# A nanobody on the strands of a DUF1579 protein

The surface covered by this nanobody is a group of β-strands and an adjoining loop, where aromatic side chains lie among charged and polar ones. It belongs to a DUF1579 domain-containing protein from Bacillota, and the sequence used may be a single domain of that protein.

Target sequence: MNEKALTAWLGQWEIERKDSNGKIIEVARLRPNHITDVGLNMFRDFLLGNISDGEIKYVVLGNSATVPADSDALLGAEQFRKQVTFQAADQATTGKLYTELYIADTEANGFKTEEIGWFAGASATGTANSGIMIARVLYSRQKTNLESWTIRRTDTIARG

Starting nanobody: QVQLVESGGGLVQPGGSLRLSCAASGSISSMFLVGWYRQAPGEQRESVASMFSWGLLLYADSVKGRFTISRDNAKNTVALQMNSLKPEDTAVYYCHALSRESKLGTQYWGQGTQVTVSS

This is the structural model for those sequences.
């Protein structure tokens, strides 16, 4: 019996860009992706009691366009990271949660974003390439100081 | 701290319509989401409709096509237009908001307004 057919952890990415007046320029919804191998192993190790911290802590931007693979453990070329600014459980849907990063107009400028990563665990700090990368997605956009971004994930852990 | 106050509930015949309104003491446009929940006697509170700060609307399957959530930022209100009401829609309806004021989020609930759909 295939155990993956009974449980699923899927994430949906959305990137909201606003101009200096707060007007929405774009809301990009990226296709759902699987959790990385190292992300799944983090939860296995949490359940085994080998780690005690699986908190999603950082959203990370990089400039590598290499196609994502489940075996990815890092972004291809990290350029910027910031601690998530919001996280909450959904109050109606079992196993559903939200995480969000606000990036101000003055932040994350001077490079072309090609990838976004979502980093968790006790090892996730402000240090580049730290933490367990739960998910990686491609998103190609040069940010400038004329806009702010809000990057959010909606994750659902369901029975299948 | 934010206060949410619902109005517009009442008794209606099946097939009828009601419009619920929720007035907020704080800015609704700054919330991560605002929405409506309902609870029938002996049941858990369930989501009916949600409006996310970026404009995404979500509805429970049982109300899709019949209910519409909207907001008026100038009046700082959230509304739920309920059409084609059924006896199964009978419940106390609660206004809900999830604020970004803290990293973990703060939830606000109204006191509820009764909606009764009786044949």
């Amino acid at each position: 019996m295939n155990e993956k057919a009974l449980t699923a952890w899927l994430g949906q990415w959305e990137i909201e860009r606003k101009d200096s007046n707060g007007k929405i320029i774009e809301v990009a919804r990226l296709r759902p992706n699987h959790i990385t191998d190292v992300g799944l192993n983090m939860f296995r190790d949490f359940l085994l009691g080998n780690i005690s911290d699986g908190e999603i802590k950082y959203v990370v931007l990089g400039n590598s366009a290499t196609v994502p693979a489940d075996s990815d453990a890092l972004l291809g070329a990290e350029q910027f990271r910031k601690q998530v600014t919001f996280q909450a459980a959904d109050q109606a849907t079992t196993g559903k949660l939200y995480t969000e990063l606000y990036i101000a107009d003055t932040e994350a400028n001077g490079f072309k974003t090609e990838e976004i990563g979502w980093f968790a665990g006790a090892s996730a700090t402000g240090t580049a390439n730290s933490g367990i990368m739960i998910a990686r997605v491609l998103y190609s956009r040069q940010k400038t100081n004329l806009e702010s971004w809000t990057i959010r994930r909606t994750d659902t852990i369901a029975r299948g | 701290q934010v206060q949410l106050v619902e109005s517009g509930g009442g008794l209606v015949q099946p097939g009828g319509s009601l419009r619920l309104s929720c007035a907020a003491s704080g800015s609704i446009s700054s919330m991560f989401l605002v929405g409506w929940y309902r609870q029938a006697p002996g049941e858990q509170r369930e989501s009916v409709a949600s409006m996310f700060s970026w404009g995404l609307l979500l509805y429970a399957d049982s109300v899709k096509g019949r209910f519409t959530i909207s907001r008026d930022n100038a009046k700082n209100t959230v509304a739920l237009q309920m059409n084609s009401l059924k006896p199964e829609d009978t419940a106390v309806y609660y206004c809900h908001a999830l604020s970004r004021e803290s990293k973990l989020g703060t939830q606000y609930w109204g006191q509820g307004t009764q909606v009764t759909v009786s044949s």

All structures here are computed, and every gain or loss in binding is a prediction, with nothing measured. Residues are numbered sequentially along each chain, without an antibody numbering scheme. Each mutant is made from, and compared with, the best design so far, called the working design.

## CDR2 and CDR3 against the strands

Glutamate in place of Trp54 in CDR2, with aspartate in place of Arg100 in CDR3, yields a binder predicted to grip the target less firmly. Trp54 hydrogen-bonds to target Glu14 and lies against target Arg152, while Arg100 forms a salt bridge with target Glu100. The mutant has no reliable pose. Both changes put an acid where a target glutamate awaits, so repulsion is plausible, but their effects cannot be separated. Neither is kept.

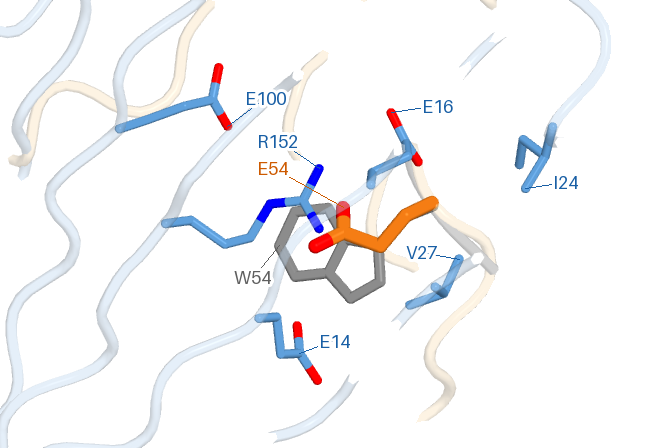
Glutamate in place of Trp54, laid onto the earlier pose near target Glu14, Glu16 and Arg152, with the old side chain gray, the new one orange and target residues blue. Here and below, any dashes link polar atoms that lie close in one sampled model; the description keeps to bonds found in a majority of the models.

Introducing arginine in place of Leu56 in CDR2 and lysine in place of Leu104 in CDR3 greatly raises the predicted affinity. Leu56 only grazes target Glu14 and Arg29, and the arginine comes near target Lys96, a like charge that hardly explains a gain. Lys104 preserves the leucine's packing on target Gln87 and adds a hydrogen bond to it. Long polar side chains may suit these polar surroundings, though neither change is tested alone here. Both enter the working design.

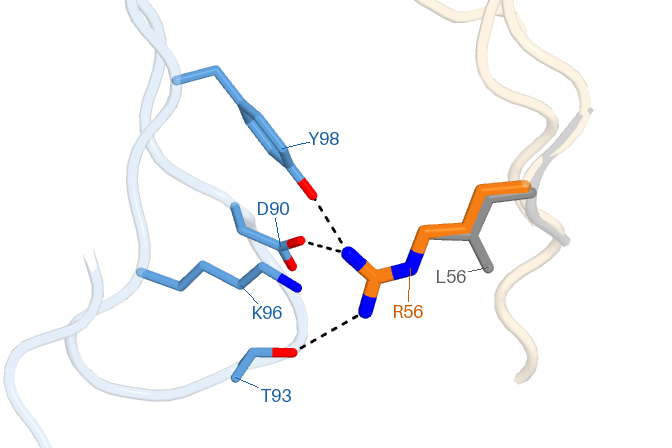
Arginine in place of Leu56, with the old binder laid onto the new pose, near target Asp90, Lys96 and Tyr98.

The predicted effect of phenylalanine in place of Leu98 and lysine in place of Arg100, both in CDR3, is negative. The ring retains contact with target Phe86 and also reaches target Ala88. The lysine keeps the salt bridge to target Glu100 and avoids the arginine's closeness to target Arg152. These contacts do not account for the loss, and the pair is dropped.

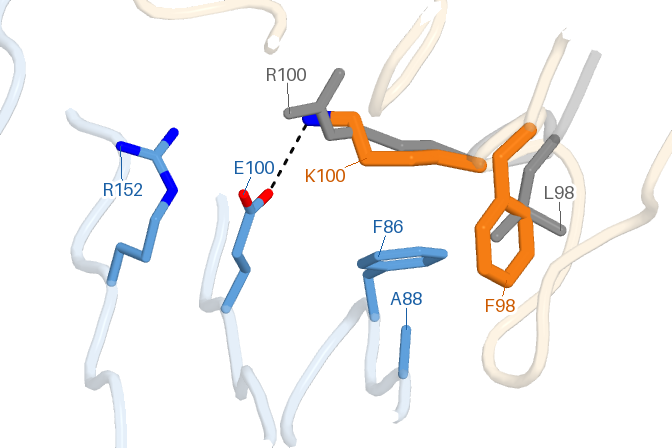
Phenylalanine in place of Leu98 and lysine in place of Arg100, with target Phe86, Ala88, Glu100 and Arg152.

The binder with proline in place of Leu98 is predicted to fall far short of the working design. The leucine rests against target Phe86, whereas the mutant finds no dependable pose. Proline lacks a backbone NH and restricts the chain, so it probably distorts the base of CDR3. Leucine stays.

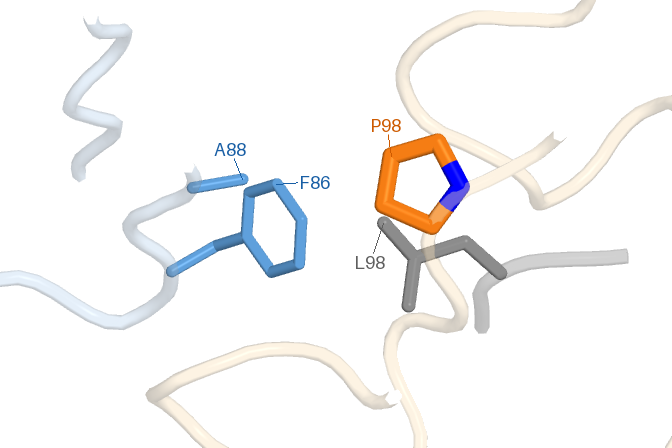
Proline in place of Leu98, beside target Phe86 and Ala88.

## CDR3 along target Gln87 and Gln91

Histidine in place of Lys103 in CDR3 seems to hurt predicted binding. The lysine forms a salt bridge with target Glu55, touches target Val84 and Gln87, and pairs backbone to backbone with the latter. Histidine keeps that pairing and adds hydrogen bonds to target Gln87 and the backbone of target Val84 and Thr85, while the binder's Lys104 takes over the salt bridge. The contacts offer no clear cause, and the change is discarded.

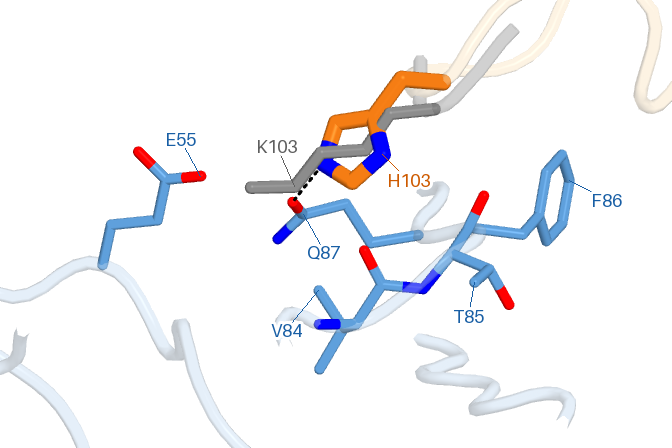
Histidine in place of Lys103, with target Glu55, Val84, Thr85 and Gln87.

For asparagine in place of Gln107, late in CDR3, the model expects binding to rise. The glutamine has no stable contact in the working design, but the asparagine, one methylene shorter, settles against target Gln91. Framework Tyr37 gains packing and a hydrogen bond at target Ala92, and Leu98 reaches target Ala88, although Lys103 loses its salt bridge. The shorter amide may let the target's loop sit closer. Asn107 is carried forward.

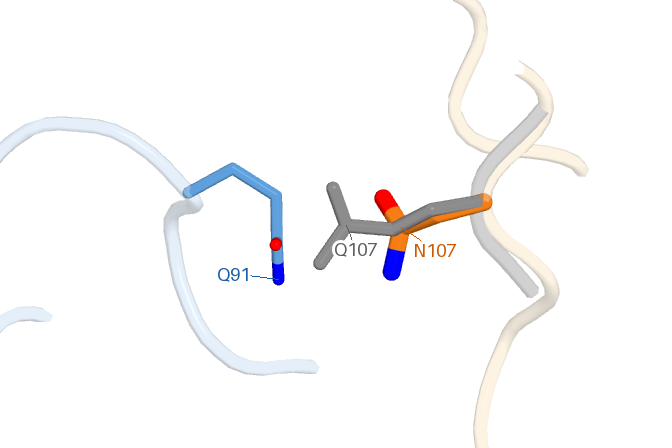
Asparagine in place of Gln107, with the old binder laid onto the new pose, beside target Gln91.

Arginine in place of Lys103 gives a binder expected to hold the target about as firmly as before. It preserves the contact with target Val84 and the backbone pairing with target Gln87, adding a salt bridge to target Glu55 and a further hydrogen bond to that glutamine. Exposed polar contacts compete with water, which may be why they bring so little. Lysine remains.

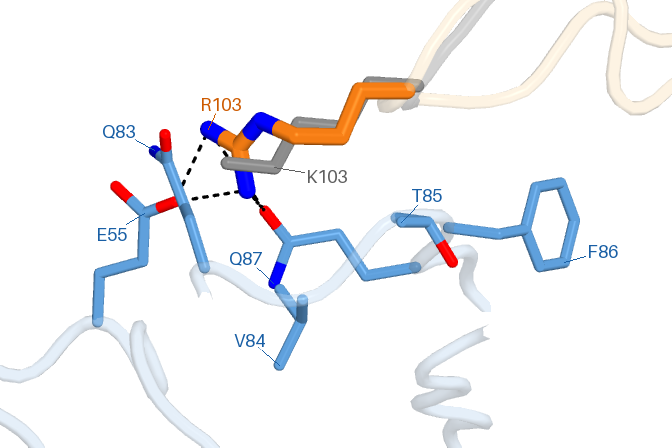
Arginine in place of Lys103, among target Glu55, Val84, Thr85 and Gln87.

Restoring leucine in place of Lys104 leaves the predicted affinity about level. Leucine still lies on target Gln87 but gives up the lysine's hydrogen bond to it and salt bridge to target Glu55. In the binder, Lys103 picks up that bridge and Gly105 bonds to the backbone of target Gln87, perhaps compensating. This suggests that Arg56 supplied much of the earlier paired gain, although the background now differs. Lys104 is retained.

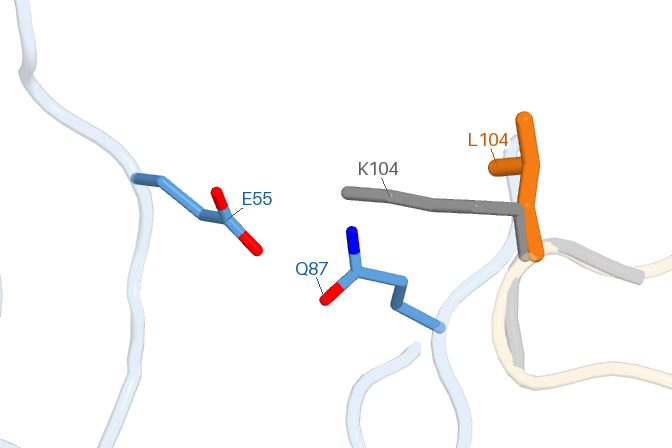
Leucine in place of Lys104, next to target Glu55 and Gln87.

## Target Phe86, Tyr98 and the neighbouring loop

The predicted effect of leucine in place of Phe32 in CDR1 is strongly negative. The phenylalanine spans target Phe86, Tyr98 and Glu100, and without it no trustworthy pose emerges. Leucine is also hydrophobic, so the broad, flat ring is probably what suits these two target aromatics. Phe32 stays.

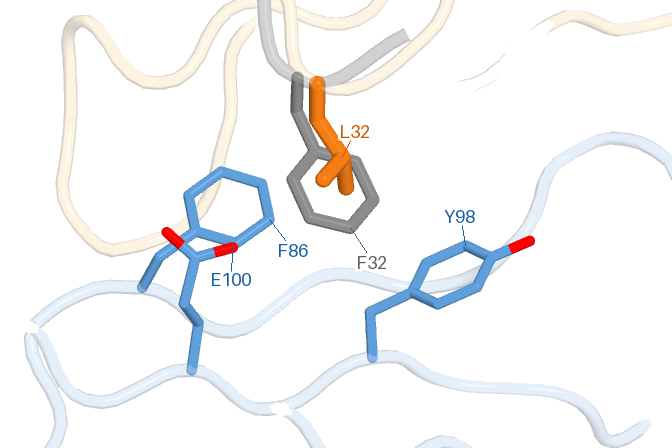
Leucine in place of Phe32, facing target Phe86, Tyr98 and Glu100.

The mutant with proline in place of Ser102 and serine in place of Asn107, both in CDR3, underperforms the working design in the prediction. Ser102 just brushes target Phe86, and proline makes no lasting contact. Ser107 still touches target Gln91, but the binder's Trp109 loses that residue and Lys104 loses its hydrogen bond to target Gln87. Either a stiffer loop or the smaller side chain at 107 could be responsible. Both changes are set aside.

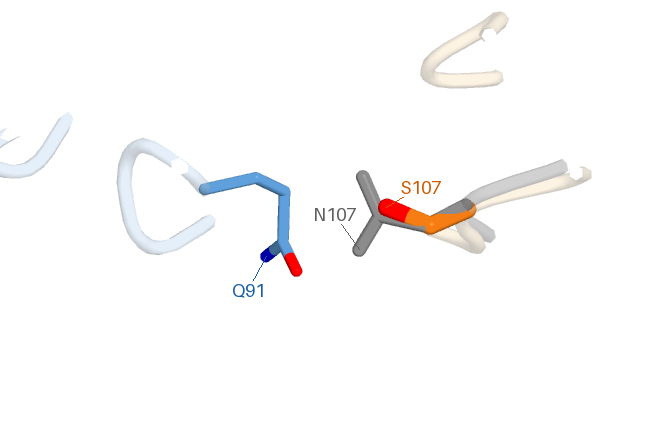
Serine in place of Asn107, beside target Gln91.

Isoleucine in place of Leu98 appears to help the modelled binding. Leucine lies on target Phe86 and Ala88, whereas its isomer, branched closer to the backbone, meets target Asp90 and Tyr98. Framework Arg45 gains a hydrogen bond to the backbone of target Gln91, and the binder's His96 reaches target Ala92, while Tyr37 and Phe32 give up some contacts. With size and hydrophobicity unchanged, the benefit probably comes from shape. Ile98 joins the working design.

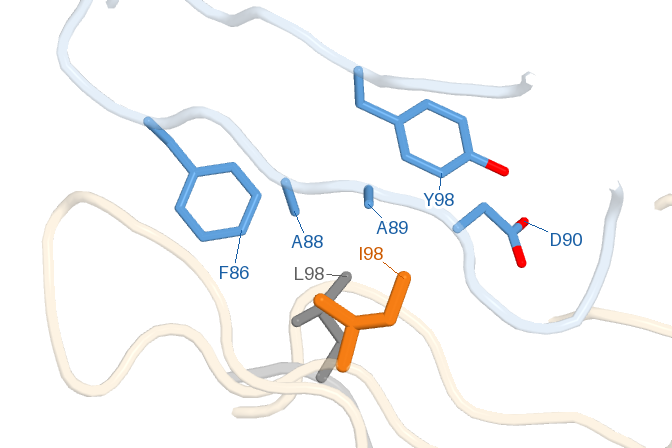
Isoleucine in place of Leu98, with target Phe86, Ala88, Asp90 and Tyr98.

With alanine in place of Leu33 in CDR1 and valine in place of Ile98, binding is expected to fall sharply. Both original residues press on target Tyr98. Alanine has no steady contact, and valine only skims target Phe86. The pose shifts, breaking the bond from Arg45 and a salt bridge that Arg56 by now makes with target Glu14. Trimming both side chains probably leaves the tyrosine poorly enclosed, though the share of each is unknown. The pair is rejected.

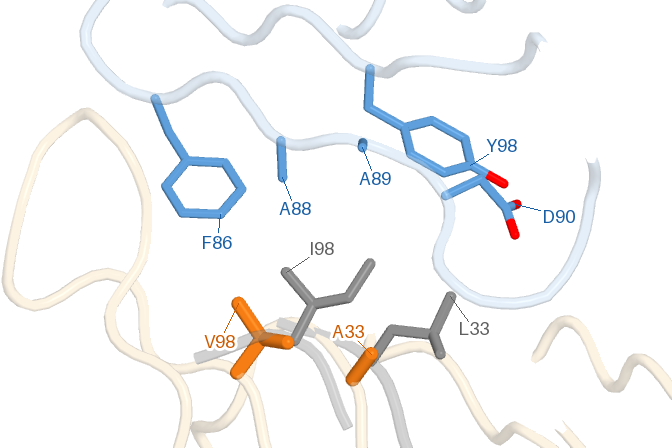
Alanine in place of Leu33 and valine in place of Ile98, near target Phe86, Asp90 and Tyr98.

## The CDR3 tip and the CDR2 face

Arginine in place of Lys104 yields essentially the same predicted grip. Both side chains lie against target Gln87, and arginine adds a salt bridge to target Glu55. Since leucine also serves here, charge seems to matter little. Lysine is kept.

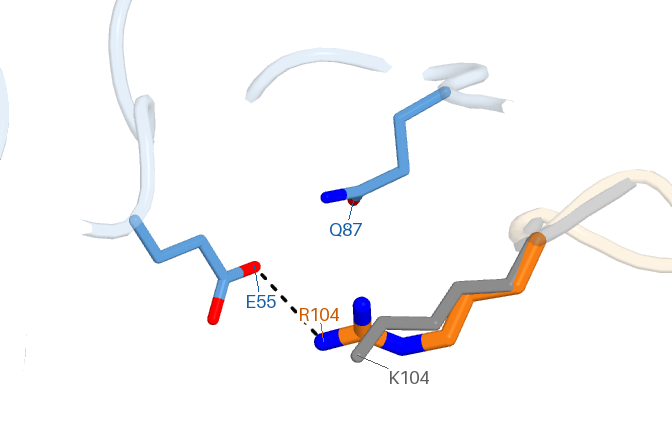
Arginine in place of Lys104, with target Glu55 and Gln87.

Introducing glycine in place of Ser102 and serine in place of Lys103 maintains the predicted affinity. Position 102 remains at the fringe of target Phe86. Ser103 loses the lysine's packing and hydrogen bond at target Val84, yet still pairs with the backbone of target Gln87. That main-chain bond may matter more than a long, charged side chain. The working design is unchanged.

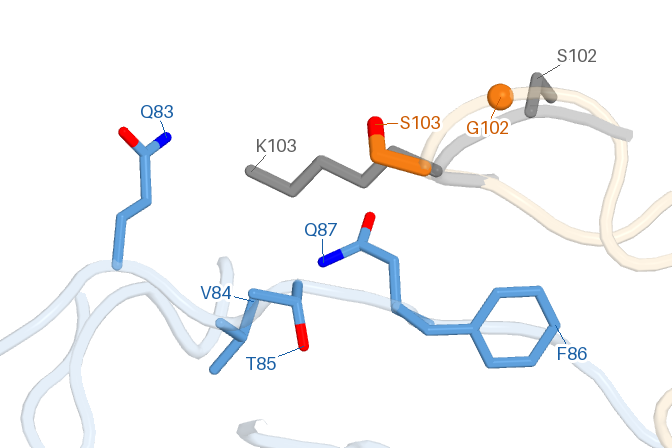
Glycine in place of Ser102 and serine in place of Lys103, along target Val84, Thr85, Phe86 and Gln87.

Asparagine in place of Phe52 in CDR2 has a strongly negative effect on computed binding. The ring lies against target Tyr98, which the small amide scarcely reaches. Leu33 also loses that tyrosine, and Arg45 and Trp54 lose their hydrogen bonds to the target. Phe52 thus appears to brace a hydrophobic cluster that positions the rest of the binder, and it is retained.

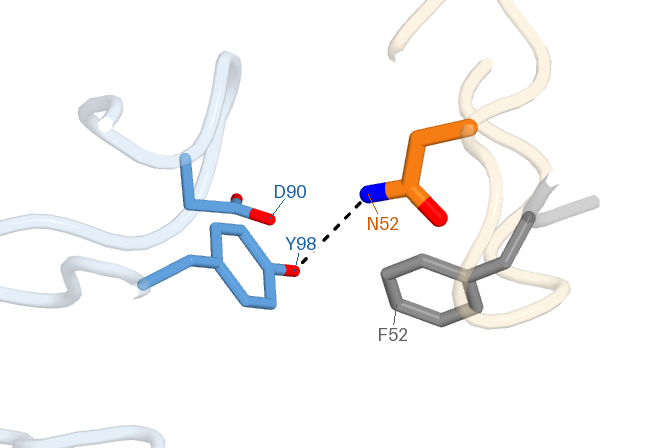
Asparagine in place of Phe52, near target Asp90 and Tyr98.

The binder with lysine in place of Arg56 and asparagine in place of Gly105 in CDR3 is predicted to trail the working design by a wide margin. Arg56 bridges to target Glu14 and packs on target Arg29, whereas lysine keeps only the unfavorable nearness to that positive charge. Asn105 touches target Ala88 and Ala89 but lacks the glycine's backbone bond to target Gln87. Arg45, Trp54 and His96 in the binder also lose contacts. The shorter reach of lysine or the added bulk at 105 could each contribute, and neither change is adopted.

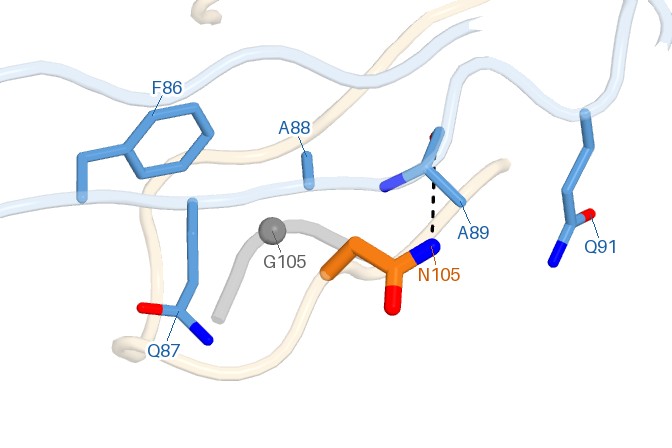
Asparagine in place of Gly105, beside target Gln87, Ala88, Ala89 and Gln91.

## The whole interface

The best design overall carries Arg56, Ile98, Lys104 and Asn107. It is predicted to bind far better than the starting nanobody, and its interface is modelled with confidence.

Final sequence: QVQLVESGGGLVQPGGSLRLSCAASGSISSMFLVGWYRQAPGEQRESVASMFSWGRLLYADSVKGRFTISRDNAKNTVALQMNSLKPEDTAVYYCHAISRESKKGTNYWGQGTQVTVSS

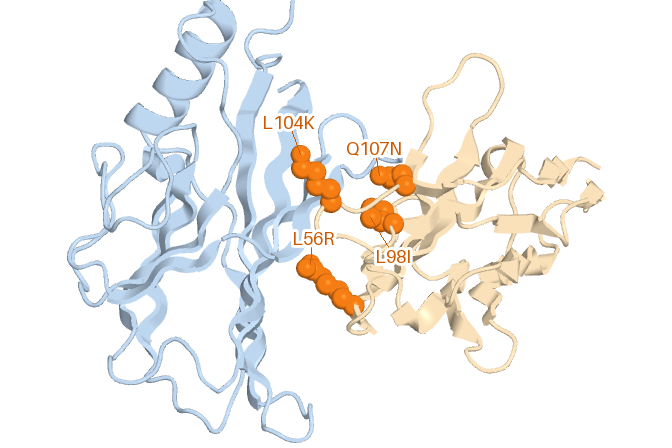
The final complex, with the target pale blue, the binder pale orange and the side chains that differ from the start as orange spheres.

The predictions favor a hydrophobic cluster around target Tyr98 and Phe86, with aromatic rings at binder positions 32 and 52, leucine at 33 and isoleucine at 98. At its edge they favor Trp54 and Arg56 facing target Glu14, and Arg100 facing target Glu100, although these residues are tested only in paired changes.

Along target Gln87, the favored designs bond through the CDR3 backbone at 103 and 105, with glycine at the latter. Side chains at 103 and 104 are more forgiving, apart from histidine at 103, and extra salt bridges to target Glu55 bring no predicted gain. Asparagine at 107 suits target Gln91, with framework Tyr37, Arg45 and Trp109 meeting the same loop. The changes to avoid, by these predictions, are smaller side chains in the hydrophobic cluster, proline at 98, and acids at both 54 and 100.